Client: The target is a DUF3277 family protein, and the site is a patch of loops with neighbouring strands and helices. I have a 75-residue minibinder for it.

Target: MQSMTTYDAKEVSTIIDNVVQFGFQDGDMVSFSKDNSYIEVQTDAQGQSSAAKNNDNLGTFTINLSQNSPCNKQLMALANGRKEFAISVTHSTEKAWASKAYIEKTPDGSFGKGVPTRSYTIKALDYKHEYN

Starting binder: SEEERRNMRTYRRLARRFARVFEGASKKVQAKYSAQGSAYMDRRLAYLDDPDGSNAELRRIFKMADDYLDAIEAN

The two are predicted to dock like this:
Amino acid sequence: MQSMTTYDAKEVSTIIDNVVQFGFQDGDMVSFSKDNSYIEVQTDAQGQSSAAKNNDNLGTFTINLSQNSPCNKQLMALANGRKEFAISVTHSTEKAWASKAYIEKTPDGSFGKGVPTRSYTIKALDYKHEYN
Amino acid sequence: SEEERRNMRTYRRLARRFARVFEGASKKVQAKYSAQGSAYMDRRLAYLDDPDGSNAELRRIFKMADDYLDAIEAN
Repeated sequence: MQSMTTYDAKEVSTIIDNVVQFGFQDGDMVSFSKDNSYIEVQTDAQGQSSAAKNNDNLGTFTINLSQNSPCNKQLMALANGRKEFAISVTHSTEKAWASKAYIEKTPDGSFGKGVPTRSYTIKALDYKHEYN
Repeated sequence: SEEERRNMRTYRRLARRFARVFEGASKKVQAKYSAQGSAYMDRRLAYLDDPDGSNAELRRIFKMADDYLDAIEAN
């Protein structure tokens, strides 16, 4: 009898600009999505509908580091330098990646009683996502 | 090449080790070794910027990562 595979967050590998990421904040470590639908459906004022394929490969990754993660040094440098880099997020079941990505801006900052989160939004020009 | 395949296996091994050891440690332990983590990161980033970086230097940096994780794991 087969059931769903056990999920283990320790099997997620995130690599940014060839550097393994670590020191994530509690909760969601990393997320990824395609920005736009593959198919765009529009209806004009006369009630006529059309469908077109969207050929863009725009995607978004979000990475949530603890404020004290050493990886913040790298990501801040990539953001401030407006540098292009490769990113991959890999699990035994799926992978999302891009070779042309940018950090949108430096994260909002805060200091409080607990260790705060530093969240980076990464915009990808050639987003790919596959199940293994 | 064989060297590239060996390095890729090491990247995957280190990724799993960071997830198990670093992420499994308390915030207090993570902070205790923050200087060692910063030193590792500085050397890793310098290697990325060096067009003449040798594989011997990369192996030393891999050892730095393992030593950092060993120190965390011992706590």

How do they fit together?

Consultant: All the structures and outcomes here are computed by a prediction model, not measured. Binder Phe18 and Phe22 in helix 1, Tyr40 and Met41 in helix 2, and Tyr68 in helix 3 gather around the target's Phe22. Each candidate is compared with the parent sequence, the best design so far.

Client: What does p.Glu23Met do in helix 1?

Consultant: It makes a far poorer predicted binder. Binder Glu23 hydrogen-bonds to the backbone of target Gly23 and Phe24, which a methionine side chain cannot do. That may contribute, but the candidate cannot be placed reliably on the target.

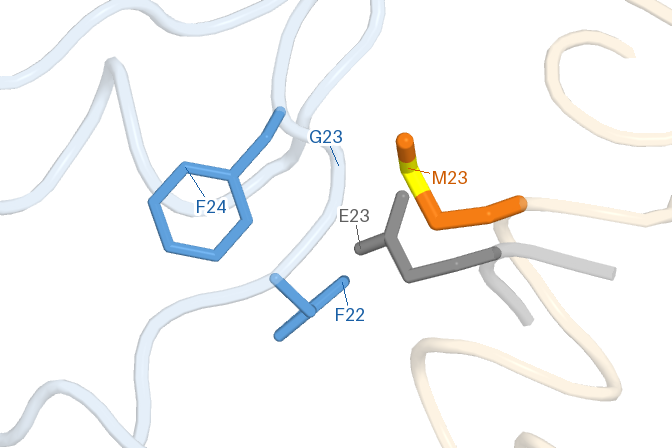
Binder p.Glu23Met beside target Phe22, Gly23 and Phe24, with the old side chain gray, the new one orange and target residues blue. The close-ups each come from a single predicted structure, whose polar contacts are dashed; the text follows the consensus of the predictions, so the two can differ.

Client: And p.Phe18Met, p.Lys28Glu and p.Met41Leu together?

Consultant: They are predicted to be neutral, so the parent sequence stays. Binder Met18 adds target Val20, while Leu41 keeps Pro70 but gives up Val19, Phe22 and Cys71. Binder position 28 has no lasting contact either way, and Glu23 loses its backbone bonds. Gains and losses may cancel.

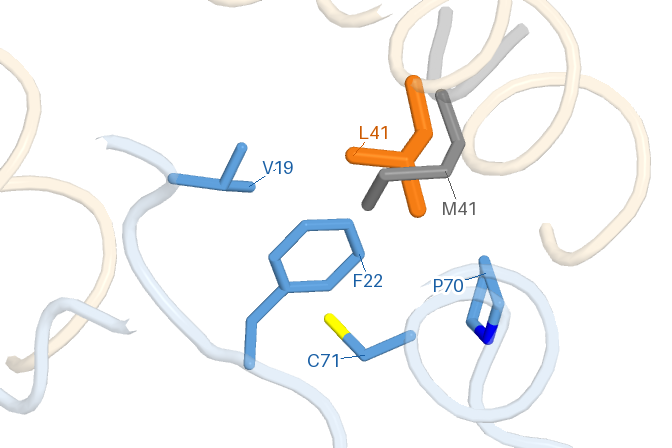
Binder p.Met41Leu with target Val19, Phe22, Pro70 and Cys71.

Client: What about p.Arg16Glu, p.Phe22Tyr and p.Glu23Gln?

Consultant: This candidate comes out level in the prediction and is not kept. Binder Arg16 has only a glancing contact with target Lys10 to lose. Tyrosine preserves the packing against target Phe22 and Gly23, and glutamine still bonds to the Phe24 backbone.

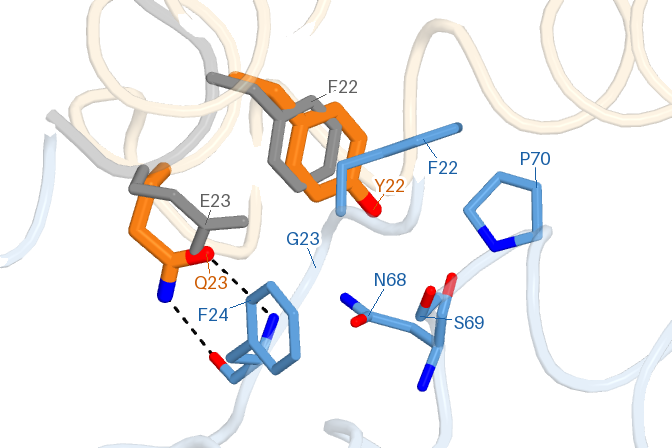
Binder p.Glu23Gln and p.Phe22Tyr with target Phe22, Gly23 and Phe24.

Client: How do p.Phe18Trp, p.Arg20Ala and p.Leu45Phe fare?

Consultant: They bring a large predicted loss. The original residues touch target Phe22, Lys10 and Gln74, respectively. No dependable complex emerges, so the blame cannot be assigned.

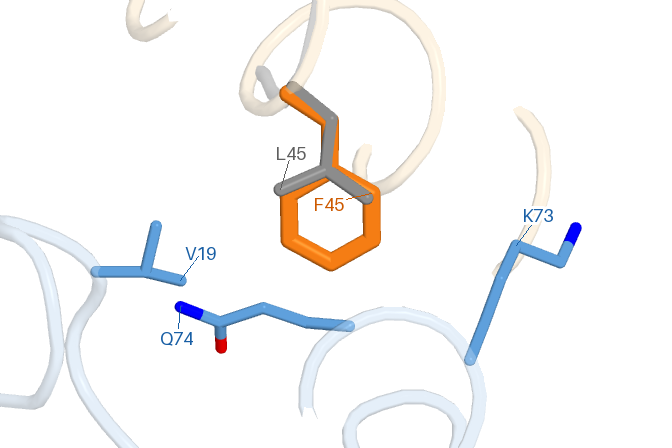
Binder p.Leu45Phe, laid onto the parent sequence's pose, with target Val19, Lys73 and Gln74.

Client: And p.Ala15Val, p.Phe22Tyr and p.Ser38Glu?

Consultant: A large predicted gain makes this the parent sequence. Binder Val15 offers target Val20 more nonpolar surface, and Tyr22 stays against target Phe22 and Gly23. Binder position 38 trades a hydrogen bond to target Lys73 for a light touch on Pro70. Binder Tyr11 and Phe18 also gain contacts with target Val20. Snugger packing there is plausible, but no mutation earns the credit alone.

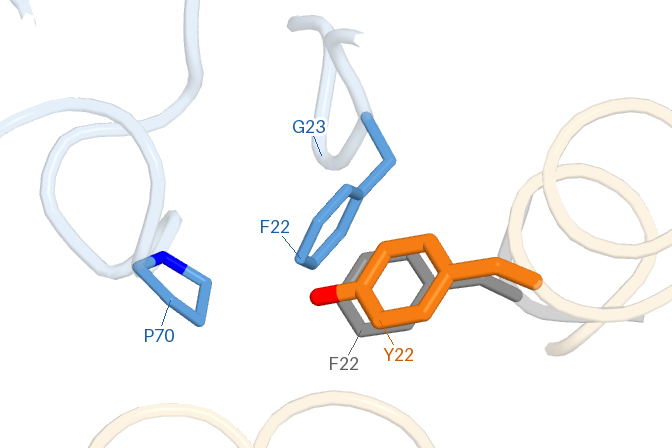
Binder p.Phe22Tyr with target Phe22, Gly23 and Pro70.

Client: What does p.Tyr11Ile do?

Consultant: It comes out behind in the prediction. Both helix 1 side chains lean on target Ile15, but isoleucine loses the hydrogen bonds to the backbone of target Asn18 and Val20, a likely cost in this setting.

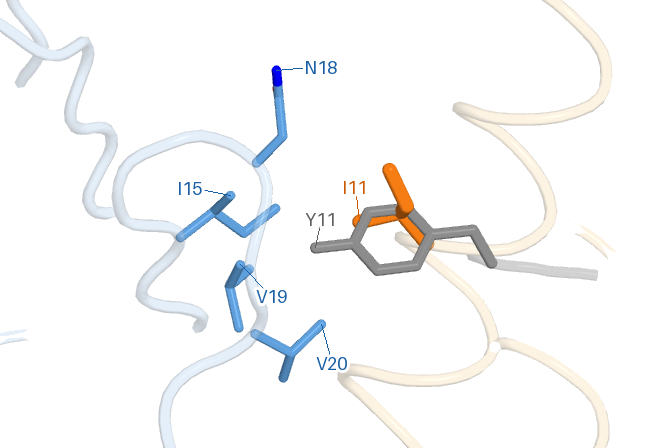
Binder p.Tyr11Ile with target Ile15, Asn18 and Val20.

Client: How about p.Arg20Gln with p.Asp42Gln?

Consultant: The prediction is essentially unchanged, and neither is kept. Binder position 20 only grazes target Lys10 before and after. Binder Gln42 gives up the salt bridge to target Lys73, which suggests that bridge is dispensable here.

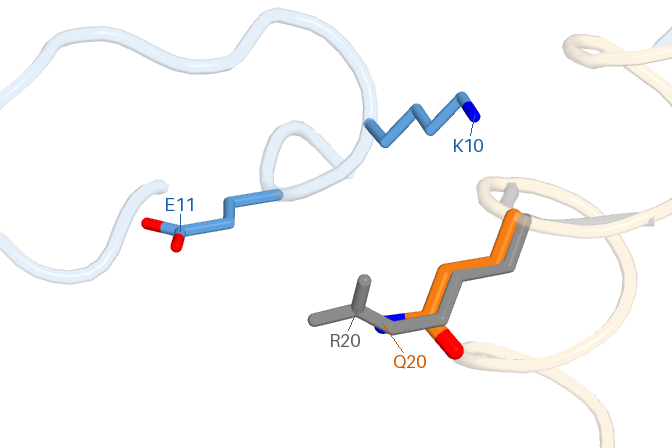
Binder p.Arg20Gln with target Lys10 and Glu11.

Client: And p.Tyr11Ile with p.Leu48Asn?

Consultant: This is a better predicted binder, and both mutations enter the parent sequence. In helix 2, Asn48 replaces packing against target Val19 with a hydrogen bond to the Asp17 backbone. Binder Ile11 only brushes target Ile15 and Val20. Since it is unfavorable alone, the credit points to Asn48, whose amide suits an exposed loop backbone.

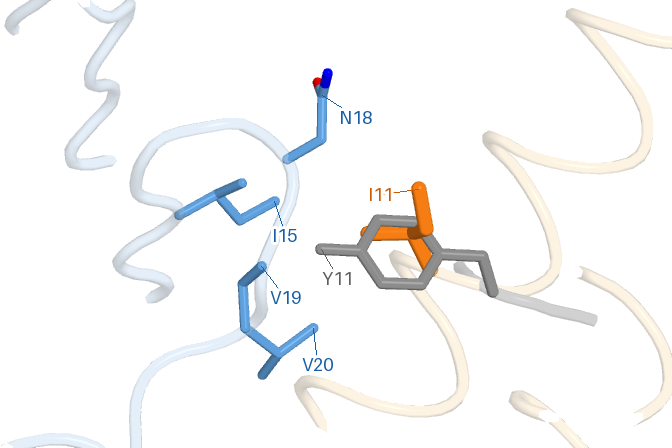
Binder p.Tyr11Ile with target Ile15, Asn18, Val19 and Val20.

Client: What happens with p.Leu45Lys in helix 2?

Consultant: It is predicted to be strongly deleterious. Leucine rests against target Lys73 and Gln74, whereas lysine meets Ala77 instead. A positive charge may sit badly near target Lys73 and the adjacent nonpolar surface.

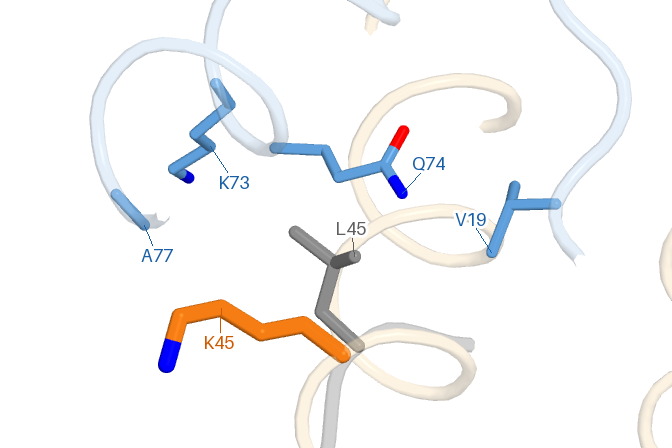
Binder p.Leu45Lys with target Lys73, Gln74 and Ala77.

Client: And p.Ala19Ile with p.Asp42Pro?

Consultant: The pair falls far behind in the prediction, with no trustworthy placement. Binder Ala19 lies against target Lys10, and binder Asp42 pairs with target Lys73. Isoleucine might crowd the interface, or proline might disrupt helix 2.

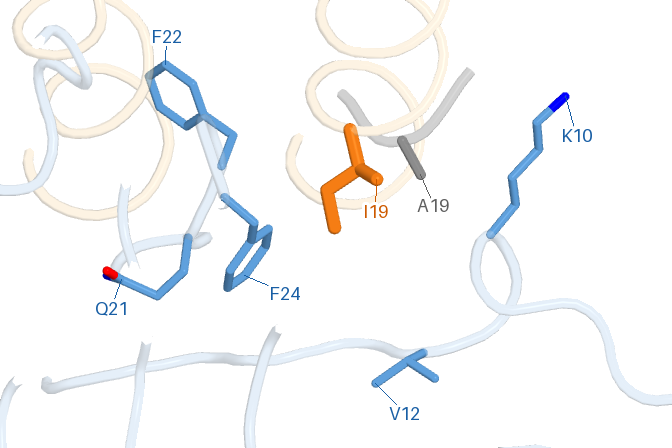
Binder p.Ala19Ile, laid onto the parent sequence's pose, with target Lys10, Gln21 and Phe22.

Client: What about p.Leu45Phe alone?

Consultant: It is predicted to be beneficial and joins the parent sequence. The ring keeps target Gln74 and exchanges Lys73 for Ile16 and Val19, apparently reaching a hydrophobic patch that leucine misses. Its earlier showing therefore probably reflects the accompanying mutations or the different background.

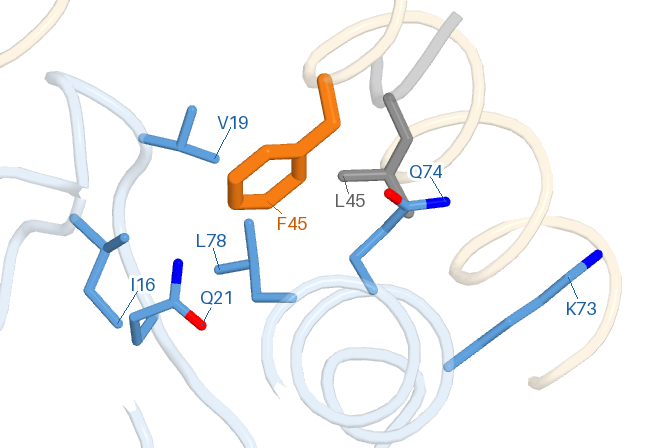
Binder p.Leu45Phe with target Ile16, Val19 and Gln74.

Client: How do p.Tyr22His and p.Glu23Trp do?

Consultant: They make a much poorer predicted binder. Binder Tyr22 covers target Phe22, Gly23 and Pro70, while histidine scarcely reaches Gly23. Tryptophan finds target Ala9, Lys10 and Met29 but forfeits the bond to the Gly23 backbone. The new contacts apparently cannot make up for the old.

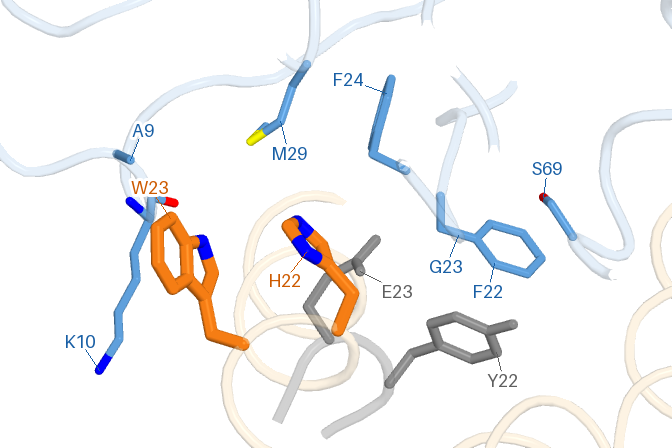
Binder p.Tyr22His and p.Glu23Trp with target Ala9, Lys10, Phe22, Gly23 and Met29.

Client: And p.Phe45His?

Consultant: The predicted loss is large. Histidine touches target Gln74 and Ala77 but leaves Ile16 and Val19. A smaller, polar ring seems a poor match for those nonpolar side chains.

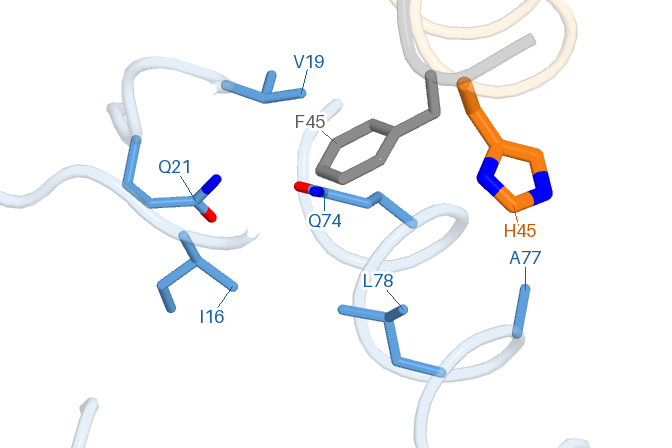
Binder p.Phe45His with target Ile16, Val19, Gln74 and Ala77.

Client: What of p.Leu14Val, p.Phe18Ser and p.Tyr22His?

Consultant: Together they are predicted to be severely deleterious, leaving the binding arrangement uncertain. Binder Leu14 only skims target Val20, but binder Phe18 and Tyr22 both press on target Phe22. Making both smaller and more polar may dismantle that cluster.

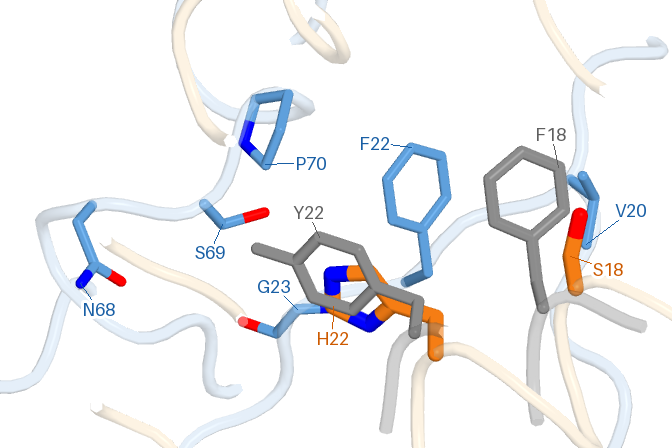
Binder p.Tyr22His and p.Phe18Ser with target Val20, Phe22, Gly23 and Pro70.

Client: And p.Phe18Thr with p.Ser34Ala?

Consultant: That is a poorer predicted binder. Threonine keeps target Phe22 but no longer spans to Val20. Binder position 34 is marginal near target Pro70 either way, so the lost ring is the likelier cause, though it is not isolated.

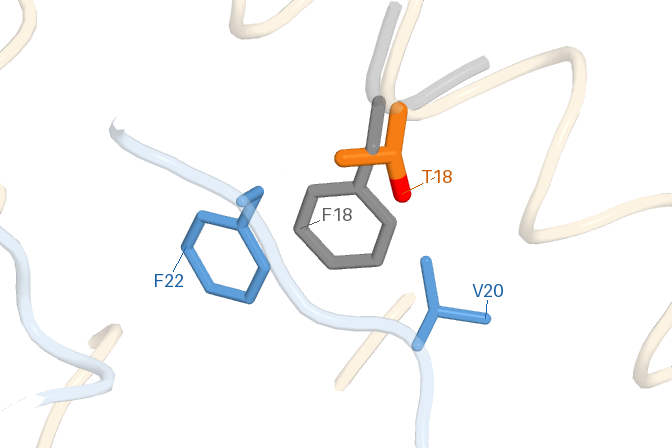
Binder p.Phe18Thr with target Val20 and Phe22.

Client: How about p.Glu23Asp, p.Tyr40His and p.Phe45Leu?

Consultant: They come out behind in the prediction. Aspartate still bonds to the target backbone, and histidine loses only a faint contact with target Phe22. Leucine retreats from target Ile16 and Val19, which could be enough to explain the result.

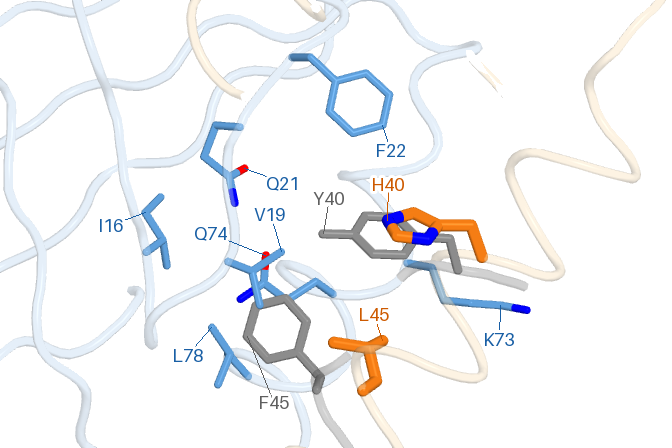
Binder p.Phe45Leu and p.Tyr40His with target Ile16, Val19, Phe22 and Gln74.

Client: What do p.Tyr22Ile and p.Arg44Met do?

Consultant: They produce a steep predicted loss. Isoleucine holds target Phe22 but loses Gly23 and Pro70. Methionine, in helix 2, stays against target Val19 but lacks arginine's hydrogen bond to the Asn18 backbone. Either or both could matter.

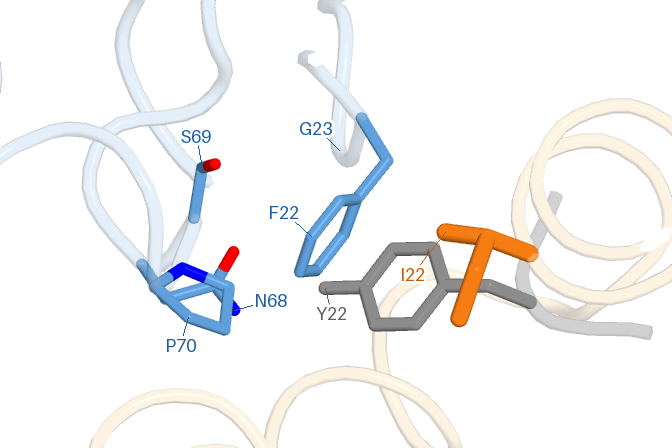
Binder p.Tyr22Ile with target Phe22, Gly23 and Pro70.

Client: And p.Phe45Leu with p.Tyr68Phe?

Consultant: This candidate is a far poorer predicted binder. Leucine again misses target Ile16 and Val19, while binder Phe68 still meets target Phe22. The missing hydroxyl may add to the cost, but the contacts do not explain a drop this large.

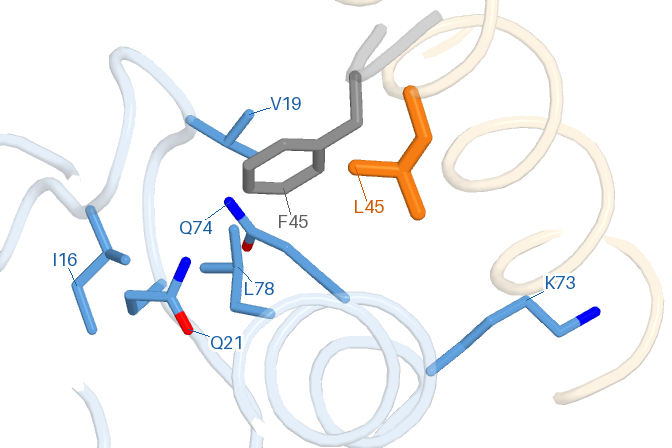
Binder p.Phe45Leu with target Ile16, Val19, Lys73 and Gln74.

Client: Which design is best overall?

Consultant: The one carrying p.Tyr11Ile, p.Ala15Val, p.Phe22Tyr, p.Ser38Glu, p.Leu45Phe and p.Leu48Asn, which comes out far ahead of the start in a confidently predicted complex.

Its sequence: SEEERRNMRTIRRLVRRFARVYEGASKKVQAKYSAQGEAYMDRRFAYNDDPDGSNAELRRIFKMADDYLDAIEAN

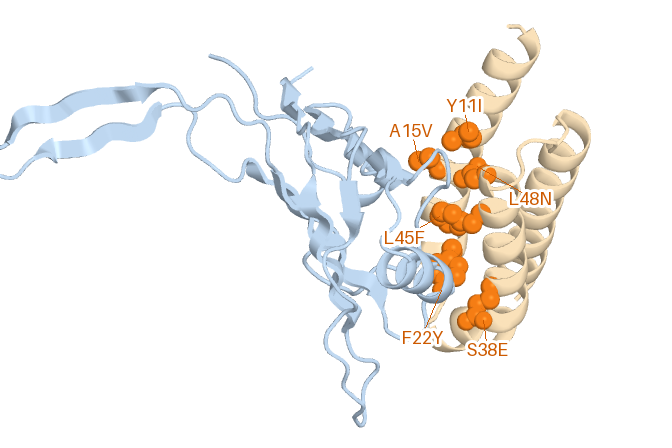
The whole final complex, with the target pale blue, the binder pale orange and side chains that differ from the start as orange spheres.

Client: So what does this target want from a binder?

Consultant: The predictions favor broad nonpolar coverage of the target from Ile15 to Gly23. In binder helix 1, that means valine at 15 and aromatic rings at 18 and 22, over target Val20 and Phe22, though this evidence comes from combined mutations. Binder Met41 and Tyr68 complete that cluster. The clearest preference is phenylalanine at binder position 45, against target Ile16 and Val19.

Around that core, they favor polar side chains that bond to the target's loop backbone: binder Asn48, Glu23 or a similar residue, and possibly Arg44. The salt bridge to target Lys73 appears less important. They disfavor lysine or histidine at binder position 45 and methionine at 23 and, less certainly, small polar residues at 18, histidine or isoleucine at 22, and proline within helix 2.